Engineer: The target is a UbiC transcription regulator-associated domain-containing protein from unclassified Caudoviricetes, possibly just one domain of it: MPTIIYSELLKKAVRSQIMIEIPEPVITDLKIEKIGITKDNIILARYSYYDEQNNYYSKTYKVGEITNE

The starting design is a 92-residue minibinder: DEEGENEYVIIIAVVELEKKGKKKRKKVRRVGAKKYSPKRAEEGIEEAKKEAKKKYPDAKIIMIFVFRVPKKVADEYIEMLVKIAEEIAKLQ

Predicted structure:
Amino acid sequence: MPTIIYSELLKKAVRSQIMIEIPEPVITDLKIEKIGITKDNIILARYSYYDEQNNYYSKTYKVGEITNE
Amino acid sequence: DEEGENEYVIIIAVVELEKKGKKKRKKVRRVGAKKYSPKRAEEGIEEAKKEAKKKYPDAKIIMIFVFRVPKKVADEYIEMLVKIAEEIAKLQ
């Protein structure tokens, strides 16, 4: 189970980053569901949106990773 | 795919500072926050470690963060990424 990070500031920042990187110009209802760190030290964000046909999608975005010595 | 040509990696080391005679909360300080090409990520990690040892010779490096960002927005995101790194490190 990943470690969940509870920060609205972080969610807002990650949402903005995803919106810039997505090639889709019409996604207006993108939400960050959660942000966490996996056991492999990868920082992931789960996000969701609806397409033009009102279909629901849920996807994962890699925010970054943590490395040790 | 080698689309990493349009990206940088931002590498941030976080050290734990100790205070003599007191302390309950971790005090952390970021080191690095520099842009590297993805091919040079390992070099960036080593540079951040060396800089941390130079600036804070008595401090322990507790986390090293690697953030992959589009080149166009990397400068805008550096301050946000530093905040992310420090917040996560304080939780450890």
């Amino acid at each position: 189970m990943p470690t969940i990070i509870y920060s609205e500031l972080l969610k807002k920042a990650v949402r903005s980053q995803i919106m810039i990187e997505i090639p889709e110009p019409v996604i207006t209802d993108l939400k960050i569901e959660k942000i966490g760190i996996t056991k492999d030290n990868i920082i992931l964000a789960r996000y969701s949106y609806y397409d033009e046909q009102n279909n629901y999608y849920s996807k994962t975005y890699k925010v970054g990773e943590i490395t040790n010595e | 795919d080698e689309e990493g040509e349009n990206e940088y990696v931002i590498i941030i080391a976080v050290v734990e500072l100790e205070k003599k005679g007191k302390k309950k909360r971790k005090k952390v300080r970021r080191v690095g926050a520099k842009k590297y090409s993805p091919k040079r990520a390992e070099e960036g990690i080593e540079e951040a470690k060396k800089e941390a040892k130079k600036k804070y010779p008595d401090a322990k490096i507790i986390m090293i963060f690697v953030f992959r960002v589009p080149k166009k927005v990397a400068d805008e995101y550096i301050e946000m990424l530093v905040k992310i790194a420090e917040e996560i490190a304080k939780l450890q």

What does the site look like?

Analyst: The binder's third strand pairs with the target strand running from Val63 to Glu69. Its first helix touches target Thr67 and Glu69, while its second covers target Ile5, Ile37 and a helical face stretching from Leu10 to Ile20. All structures and binding changes here come from a model's predictions, not from measurement.

Engineer: In the binder, take isoleucine 45 to threonine, isoleucine 64 to methionine and phenylalanine 65 to tyrosine. Is that design predicted to bind worse?

Analyst: Yes, worse. Originally, Ile45 in the first helix and Ile64 in the third strand rest against target Thr67, and Phe65 against target Ile43 and Ile66. The new design has no reliable placement, so the loss can't be traced to one change.

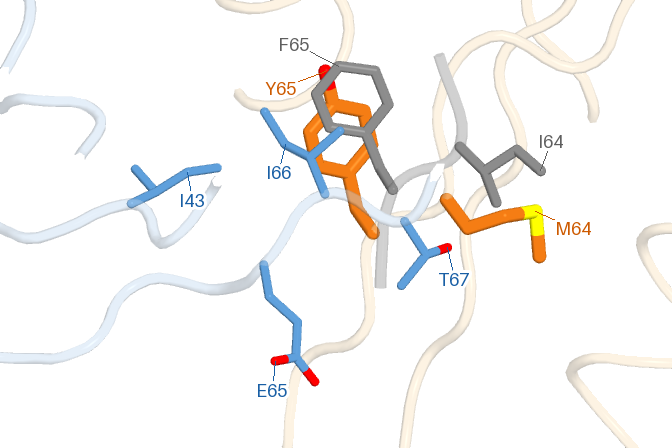
Isoleucine 64 to methionine and phenylalanine 65 to tyrosine near target Ile43, Glu65, Ile66 and Thr67, with old side chains gray, new ones orange and target residues blue. Throughout, dashed lines are the polar contacts of just the one model drawn; the description keeps to bonds found in a majority of the models.

Engineer: Would lysine 49 to tyrosine, proline 70 to arginine and methionine 80 to leucine be expected to raise or lower binding?

Analyst: Lower it, most likely. These binder positions originally touch target Glu69, Glu21 and Ala13, respectively. The model can't settle on a complex, which leaves the cause open.

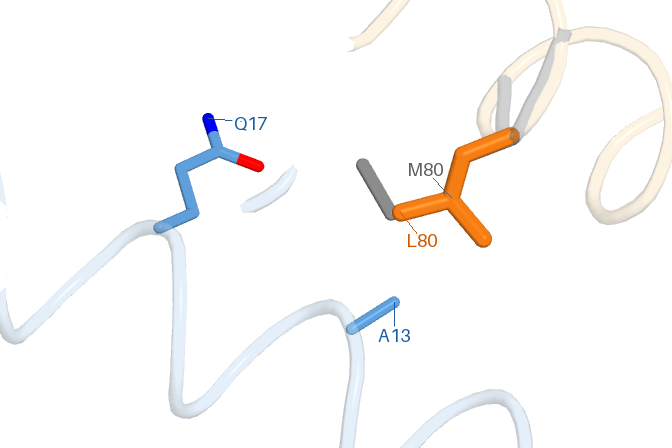
Methionine 80 to leucine, laid onto the earlier pose, near target Ala13 and Gln17.

Engineer: What's valine 66 to threonine likely to do to binding?

Analyst: Likely enhance it, making this the running best. This third-strand position keeps its backbone hydrogen bond with target Glu65, and binder Lys49 gains a salt bridge with target Glu69. Threonine retains valine's strand-friendly branching, and its hydroxyl may suit the polar surroundings better.

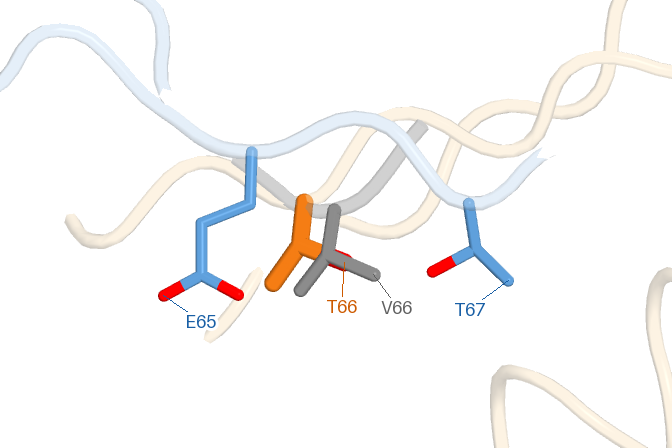
Valine 66 to threonine near target Glu65 and Thr67.

Engineer: How do isoleucine 62 to valine, threonine 66 to valine and arginine 68 to isoleucine alter the predicted interaction?

Analyst: It is greatly diminished, with no dependable pose. In the running best, binder Ile62 and Thr66 pair through their backbones with target Glu69 and Glu65, and Arg68 grazes target Gln17 and Glu21. Undoing the threonine probably contributes, but the other strand changes may too.

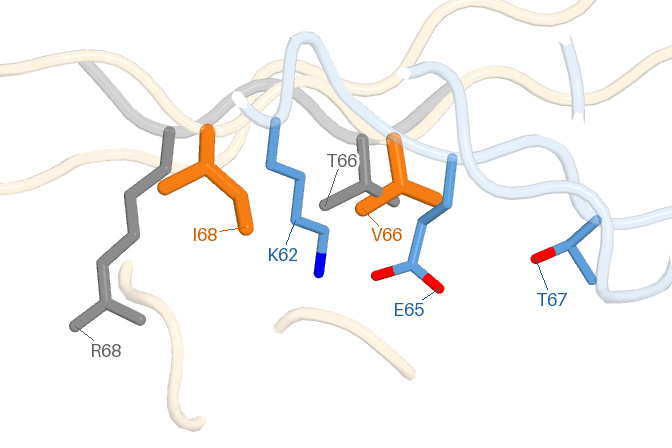
Threonine 66 to valine and arginine 68 to isoleucine near target Lys62, Glu65 and Thr67.

Engineer: Is isoleucine 62 to phenylalanine expected to bind worse?

Analyst: No, about equally, so Ile62 stays. The backbone hydrogen bond with target Glu69 gives way to packing against the same residue, perhaps an even trade.

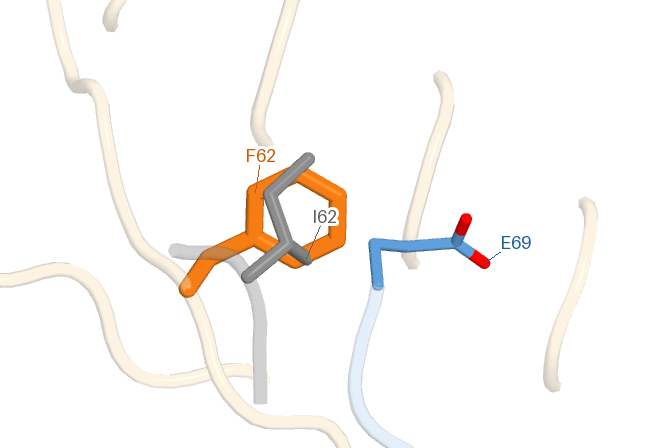
Isoleucine 62 to phenylalanine beside target Glu69.

Engineer: Would lysine 53 to glutamine, isoleucine 84 to methionine and glutamate 87 to leucine be expected to raise or lower binding?

Analyst: Lower it, most likely. In the first helix, neutral Gln53 loses lysine's salt bridge with target Glu69. In the second, Met84 keeps target Leu10 but loses Ala13, and Leu87 gives up a faint touch on target Ser7 and Leu9. The lost charge pair is a plausible cause, though it isn't isolated.

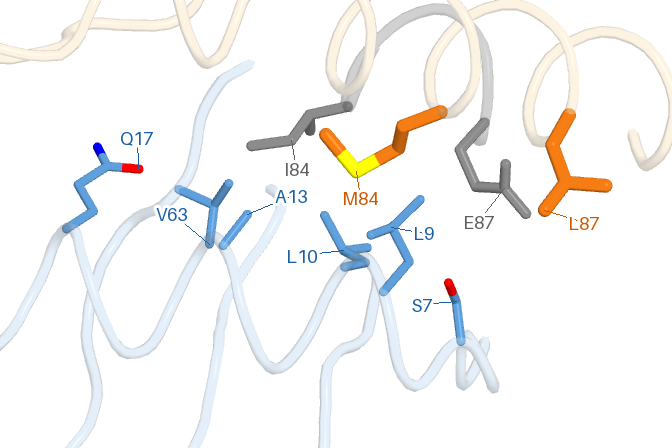
Isoleucine 84 to methionine and glutamate 87 to leucine near target Ser7, Leu9, Leu10, Ala13, Gln17 and Val63.

Engineer: What's arginine 68 to glutamate likely to do?

Analyst: Likely nothing, and Arg68 stays. Arginine only brushes target Gln17 and Glu21, and glutamate only brushes Glu21. In this pose, the side chain seems too peripheral for its charge to matter.

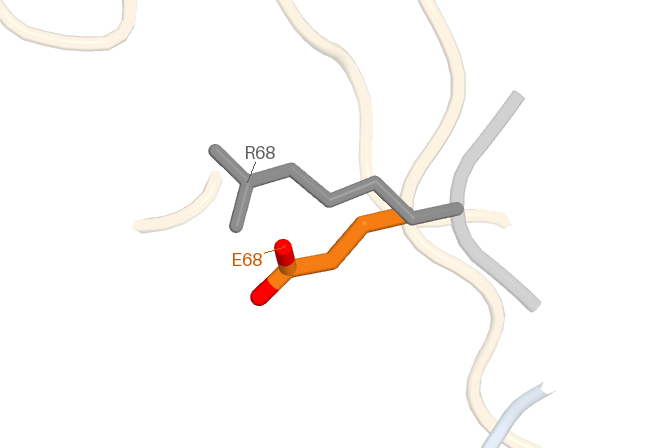
Arginine 68 to glutamate, with no target residue close enough to be drawn.

Engineer: How do isoleucine 62 to valine, phenylalanine 67 to glutamate and arginine 68 to methionine alter the predicted interaction?

Analyst: It is sharply diminished, and the placement becomes uncertain. In the running best, binder Ile62 bonds to the backbone of target Glu69, Arg68 is marginal, and Phe67 lies against target Val63. Putting a charge against that nonpolar residue is the natural suspect, but the changes come together.

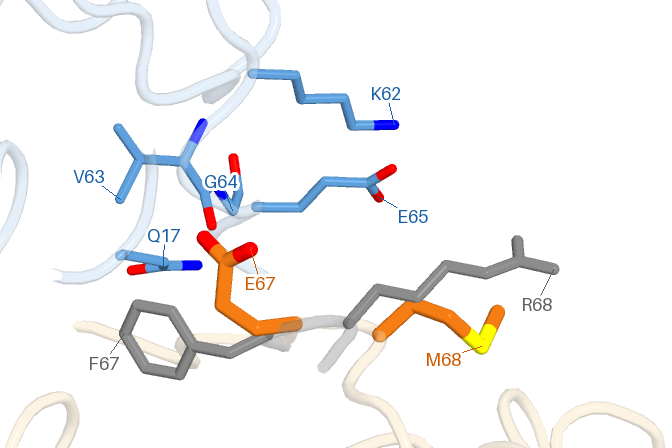
Phenylalanine 67 to glutamate and arginine 68 to methionine, laid onto the earlier pose, near target Gln17, Lys62, Val63, Gly64 and Glu65.

Engineer: Is methionine 80 to aspartate predicted to bind worse?

Analyst: No, about equally, so Met80 stays. It reaches from the second helix to target Ala13, whereas the shorter aspartate makes no lasting contact. That packing apparently adds little.

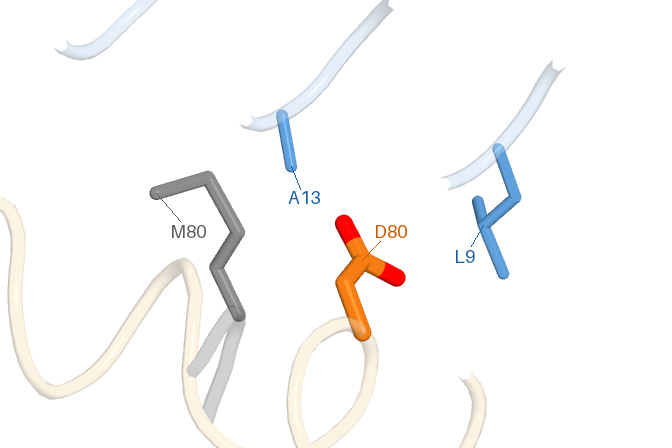
Methionine 80 to aspartate near target Leu9 and Ala13.

Engineer: Would phenylalanine 67 to leucine be expected to raise or lower binding?

Analyst: Lower it, most likely. Phenylalanine covers target Val63, while the leucine design has no well-defined pose. Since leucine is also hydrophobic, the ring's size or flat shape probably matters.

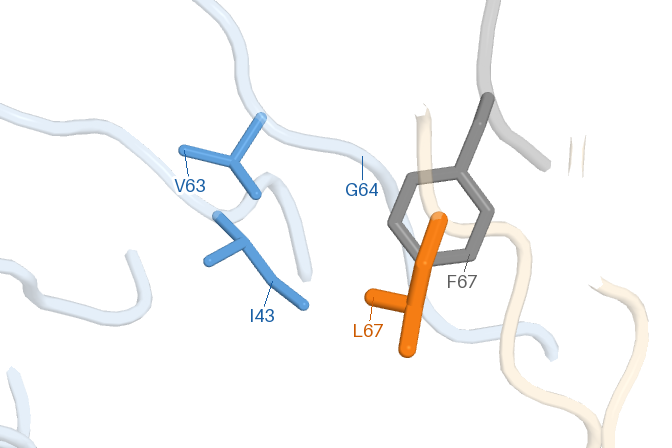
Phenylalanine 67 to leucine near target Ile43, Val63 and Gly64.

Engineer: What's valine 73 to leucine likely to do?

Analyst: Likely nothing, and Val73 stays. Either side chain meets target Ile20 from the second helix. Binder Tyr77 gains a hydrogen bond to the backbone of target Gln17, without evident benefit.

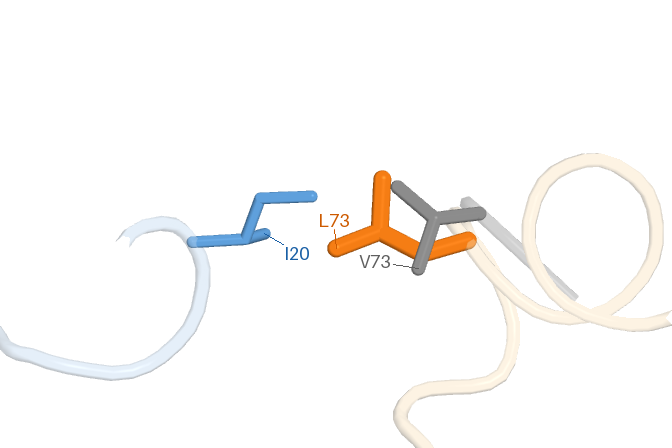
Valine 73 to leucine beside target Ile20.

Engineer: How does isoleucine 64 to asparagine alter the predicted interaction?

Analyst: It is diminished. The backbone hydrogen bond with target Thr67 survives, but the side-chain packing there disappears. Asparagine is also polar and a poorer strand former, which may weaken the paired edge.

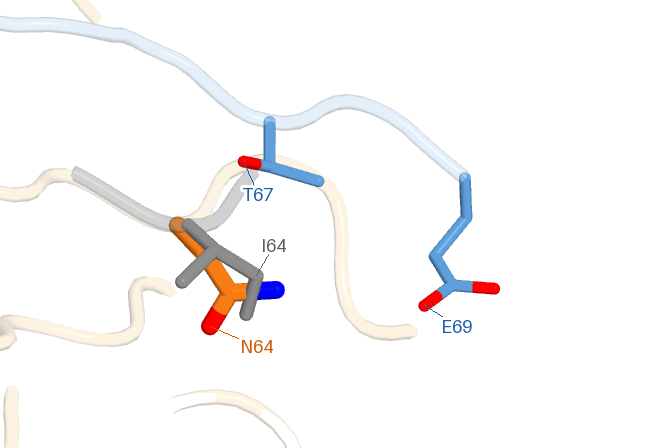
Isoleucine 64 to asparagine near target Thr67 and Glu69.

Engineer: Is isoleucine 64 to valine expected to bind worse?

Analyst: No, about equally, and Ile64 stays. Valine also keeps the backbone bond with target Thr67 and loses the packing, so that loss alone can't explain asparagine's result. A branched, nonpolar residue that favors a strand seems to be what counts.

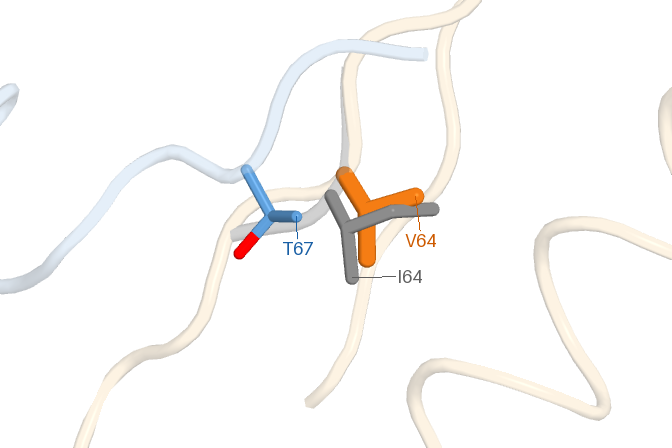
Isoleucine 64 to valine beside target Thr67.

Engineer: Would phenylalanine 65 to tyrosine, on its own, be expected to raise or lower binding?

Analyst: Lower it, most likely. The ring still touches target Ile66 but loses Ile43, and binder Met63 loses target Ile66. The added hydroxyl probably fits this hydrophobic patch poorly.

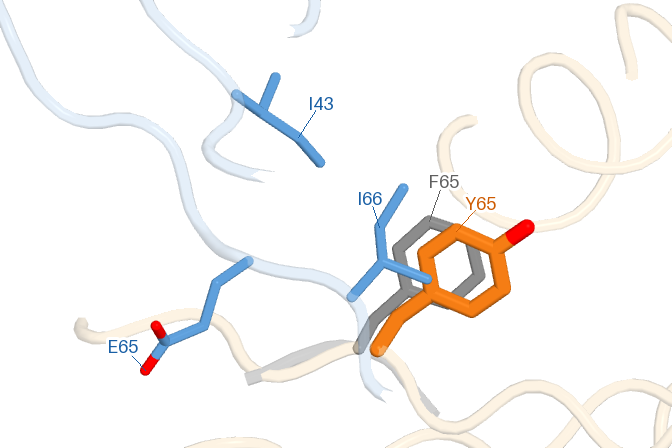
Phenylalanine 65 to tyrosine near target Ile43, Glu65 and Ile66.

Engineer: What's tyrosine 77 to leucine likely to do?

Analyst: Likely enhance it greatly, giving a new running best. Tyrosine touches target Ile20, while leucine fits against both Gln17 and Ile20. Binder Glu76, Leu81 and Glu87 also gain packing on target Ile20, Gln17 and Leu9, respectively. The smaller side chain may let the whole second helix settle closer.

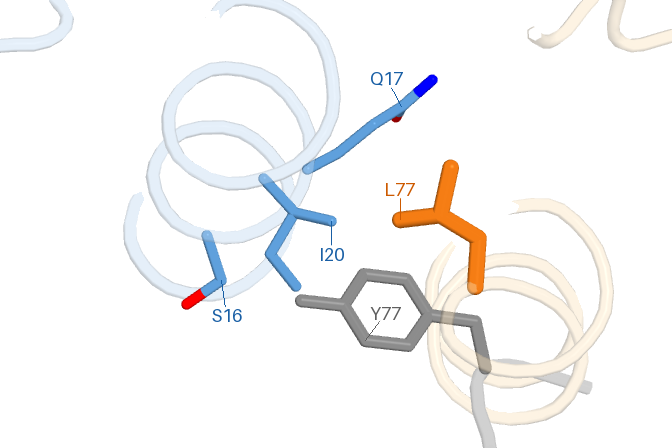
Tyrosine 77 to leucine near target Ser16, Gln17 and Ile20.

Engineer: How do isoleucine 64 to valine, methionine 80 to glutamate and lysine 90 to arginine alter the predicted interaction?

Analyst: It is enhanced, and this becomes the running best. The pose shifts. Where Met80 touches target Ala13 and Ser16, Glu80 hydrogen bonds to target Ser7 and leans on Leu9. Position 64 keeps its backbone bond with target Thr67, and neither residue at 90 makes a steady contact.

Binder Asn6 and Glu7 gain hydrogen bonds to target Gln17, although Glu7 now sits near the like-charged target Glu21. Binder Met63, Phe65 and Phe67 lose target Ile66, Ile43 and Val63, respectively. Glutamate's reach may favor the new pose, but no single change can claim the gain.

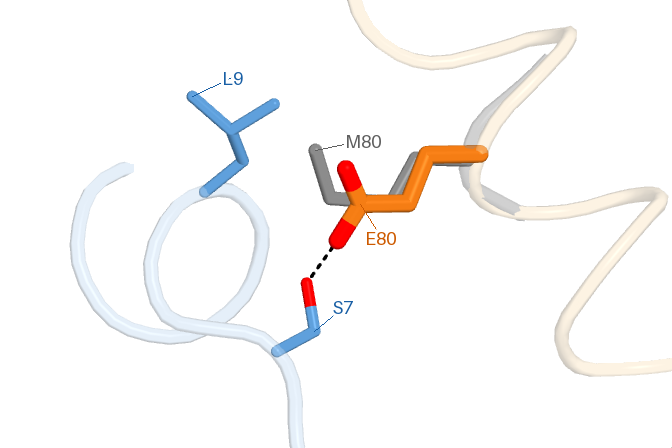
Methionine 80 to glutamate, with the old binder laid onto the new pose, near target Ser7 and Leu9.

Engineer: Is the design with glutamate 7 to tyrosine, lysine 53 to arginine and proline 70 to leucine predicted to bind worse?

Analyst: No, better, and it becomes the running best. In the first strand, Tyr7 trades glutamate's bond to target Gln17 for packing, and replaces the repulsion with target Glu21 with a hydrogen bond. Arg53 preserves the salt bridge with target Glu69. Where Pro70 touches target Ala13, Leu70 lies against Gln17 and Ile20 and hydrogen bonds to Gln17 through its backbone, perhaps using the amide hydrogen that proline lacks.

Binder Arg68 also bonds to target Gln17 through its backbone, while losing target Lys62. Binder Asn6 loses target Gln17, and Phe67 loses target Leu10. Relieving the repulsion probably helps, but the credit can't be divided.

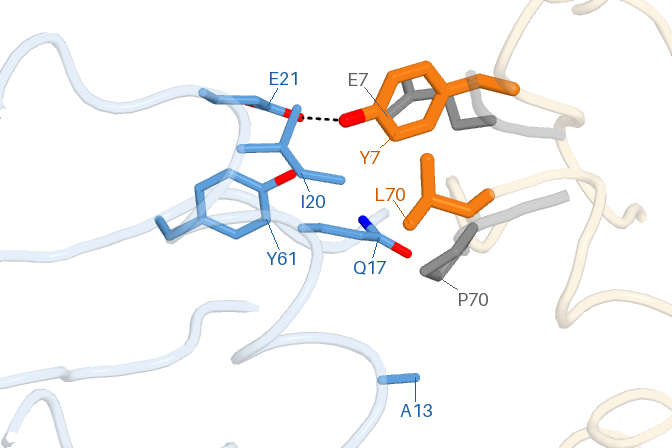
Glutamate 7 to tyrosine and proline 70 to leucine near target Ala13, Gln17, Ile20, Glu21 and Tyr61.

Engineer: Would leucine 81 to alanine be expected to raise or lower binding?

Analyst: Neither; it would likely leave binding unchanged, so Leu81 stays. Alanine loses contact with target Leu10, but binder Ile84 picks it up, possibly compensating. Binder Arg53 and Ile62 also gain packing on target Glu69.

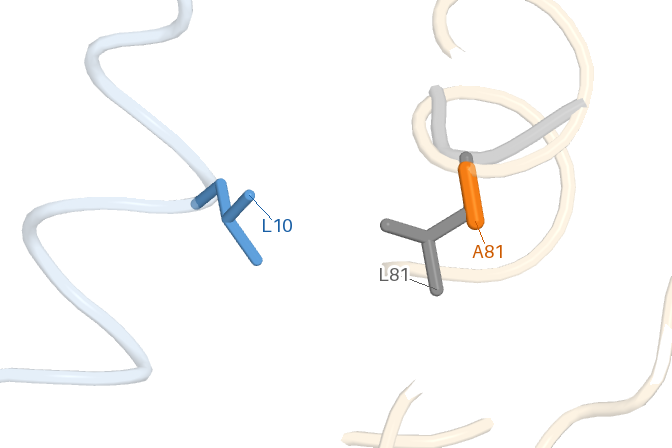
Leucine 81 to alanine near target Leu10.

Engineer: Which design is best overall?

Analyst: The one carrying Tyr7, Arg53, Val64, Thr66, Leu70, Leu77, Glu80 and Arg90. It is predicted to bind far better than the start, with a confidently modelled interface: DEEGENYYVIIIAVVELEKKGKKKRKKVRRVGAKKYSPKRAEEGIEEAKKEARKKYPDAKIIMVFTFRVLKKVADELIEELVKIAEEIARLQ

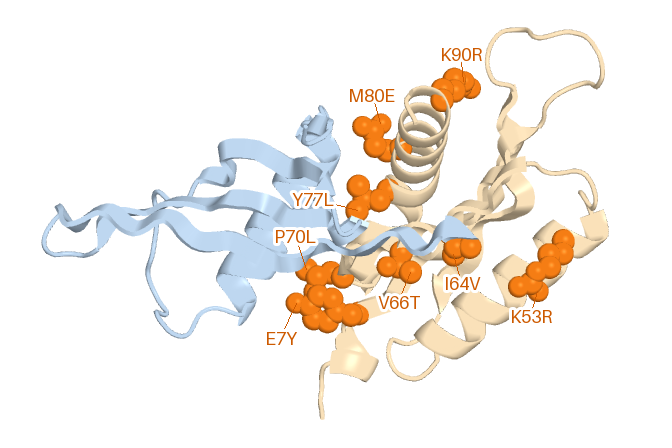
The whole final complex, with the target pale blue, the binder pale orange and side chains that differ from the start as orange spheres.

Engineer: So what does this target want from a binder?

Analyst: The predictions favor a strand whose positions 62, 64, 66 and 68 pair with the backbones of target Glu69, Thr67, Glu65 and Val63. They prefer isoleucine or valine at 64, threonine at 66, and phenylalanine at 65 and 67, which end up against target Ile66 and Ile43.

On the second helix, they favor leucine over tyrosine at 77. In the final pose it meets target Leu9, while nonpolar residues at 81, 84 and 88 cover target Leu10, Ile5 and Ile37, though 81 tolerates alanine.

Around the rim, the favored design has a positive charge at 53 for target Glu69, Glu80 for target Ser7, and Tyr7 and Leu70 around target Gln17, each supported only by grouped changes. Binder Arg68, once peripheral, now forms a salt bridge with target Glu21 and a hydrogen bond to Tyr61. The predictions argue against asparagine at 64, tyrosine at 65, and giving up the aromatic ring at 67.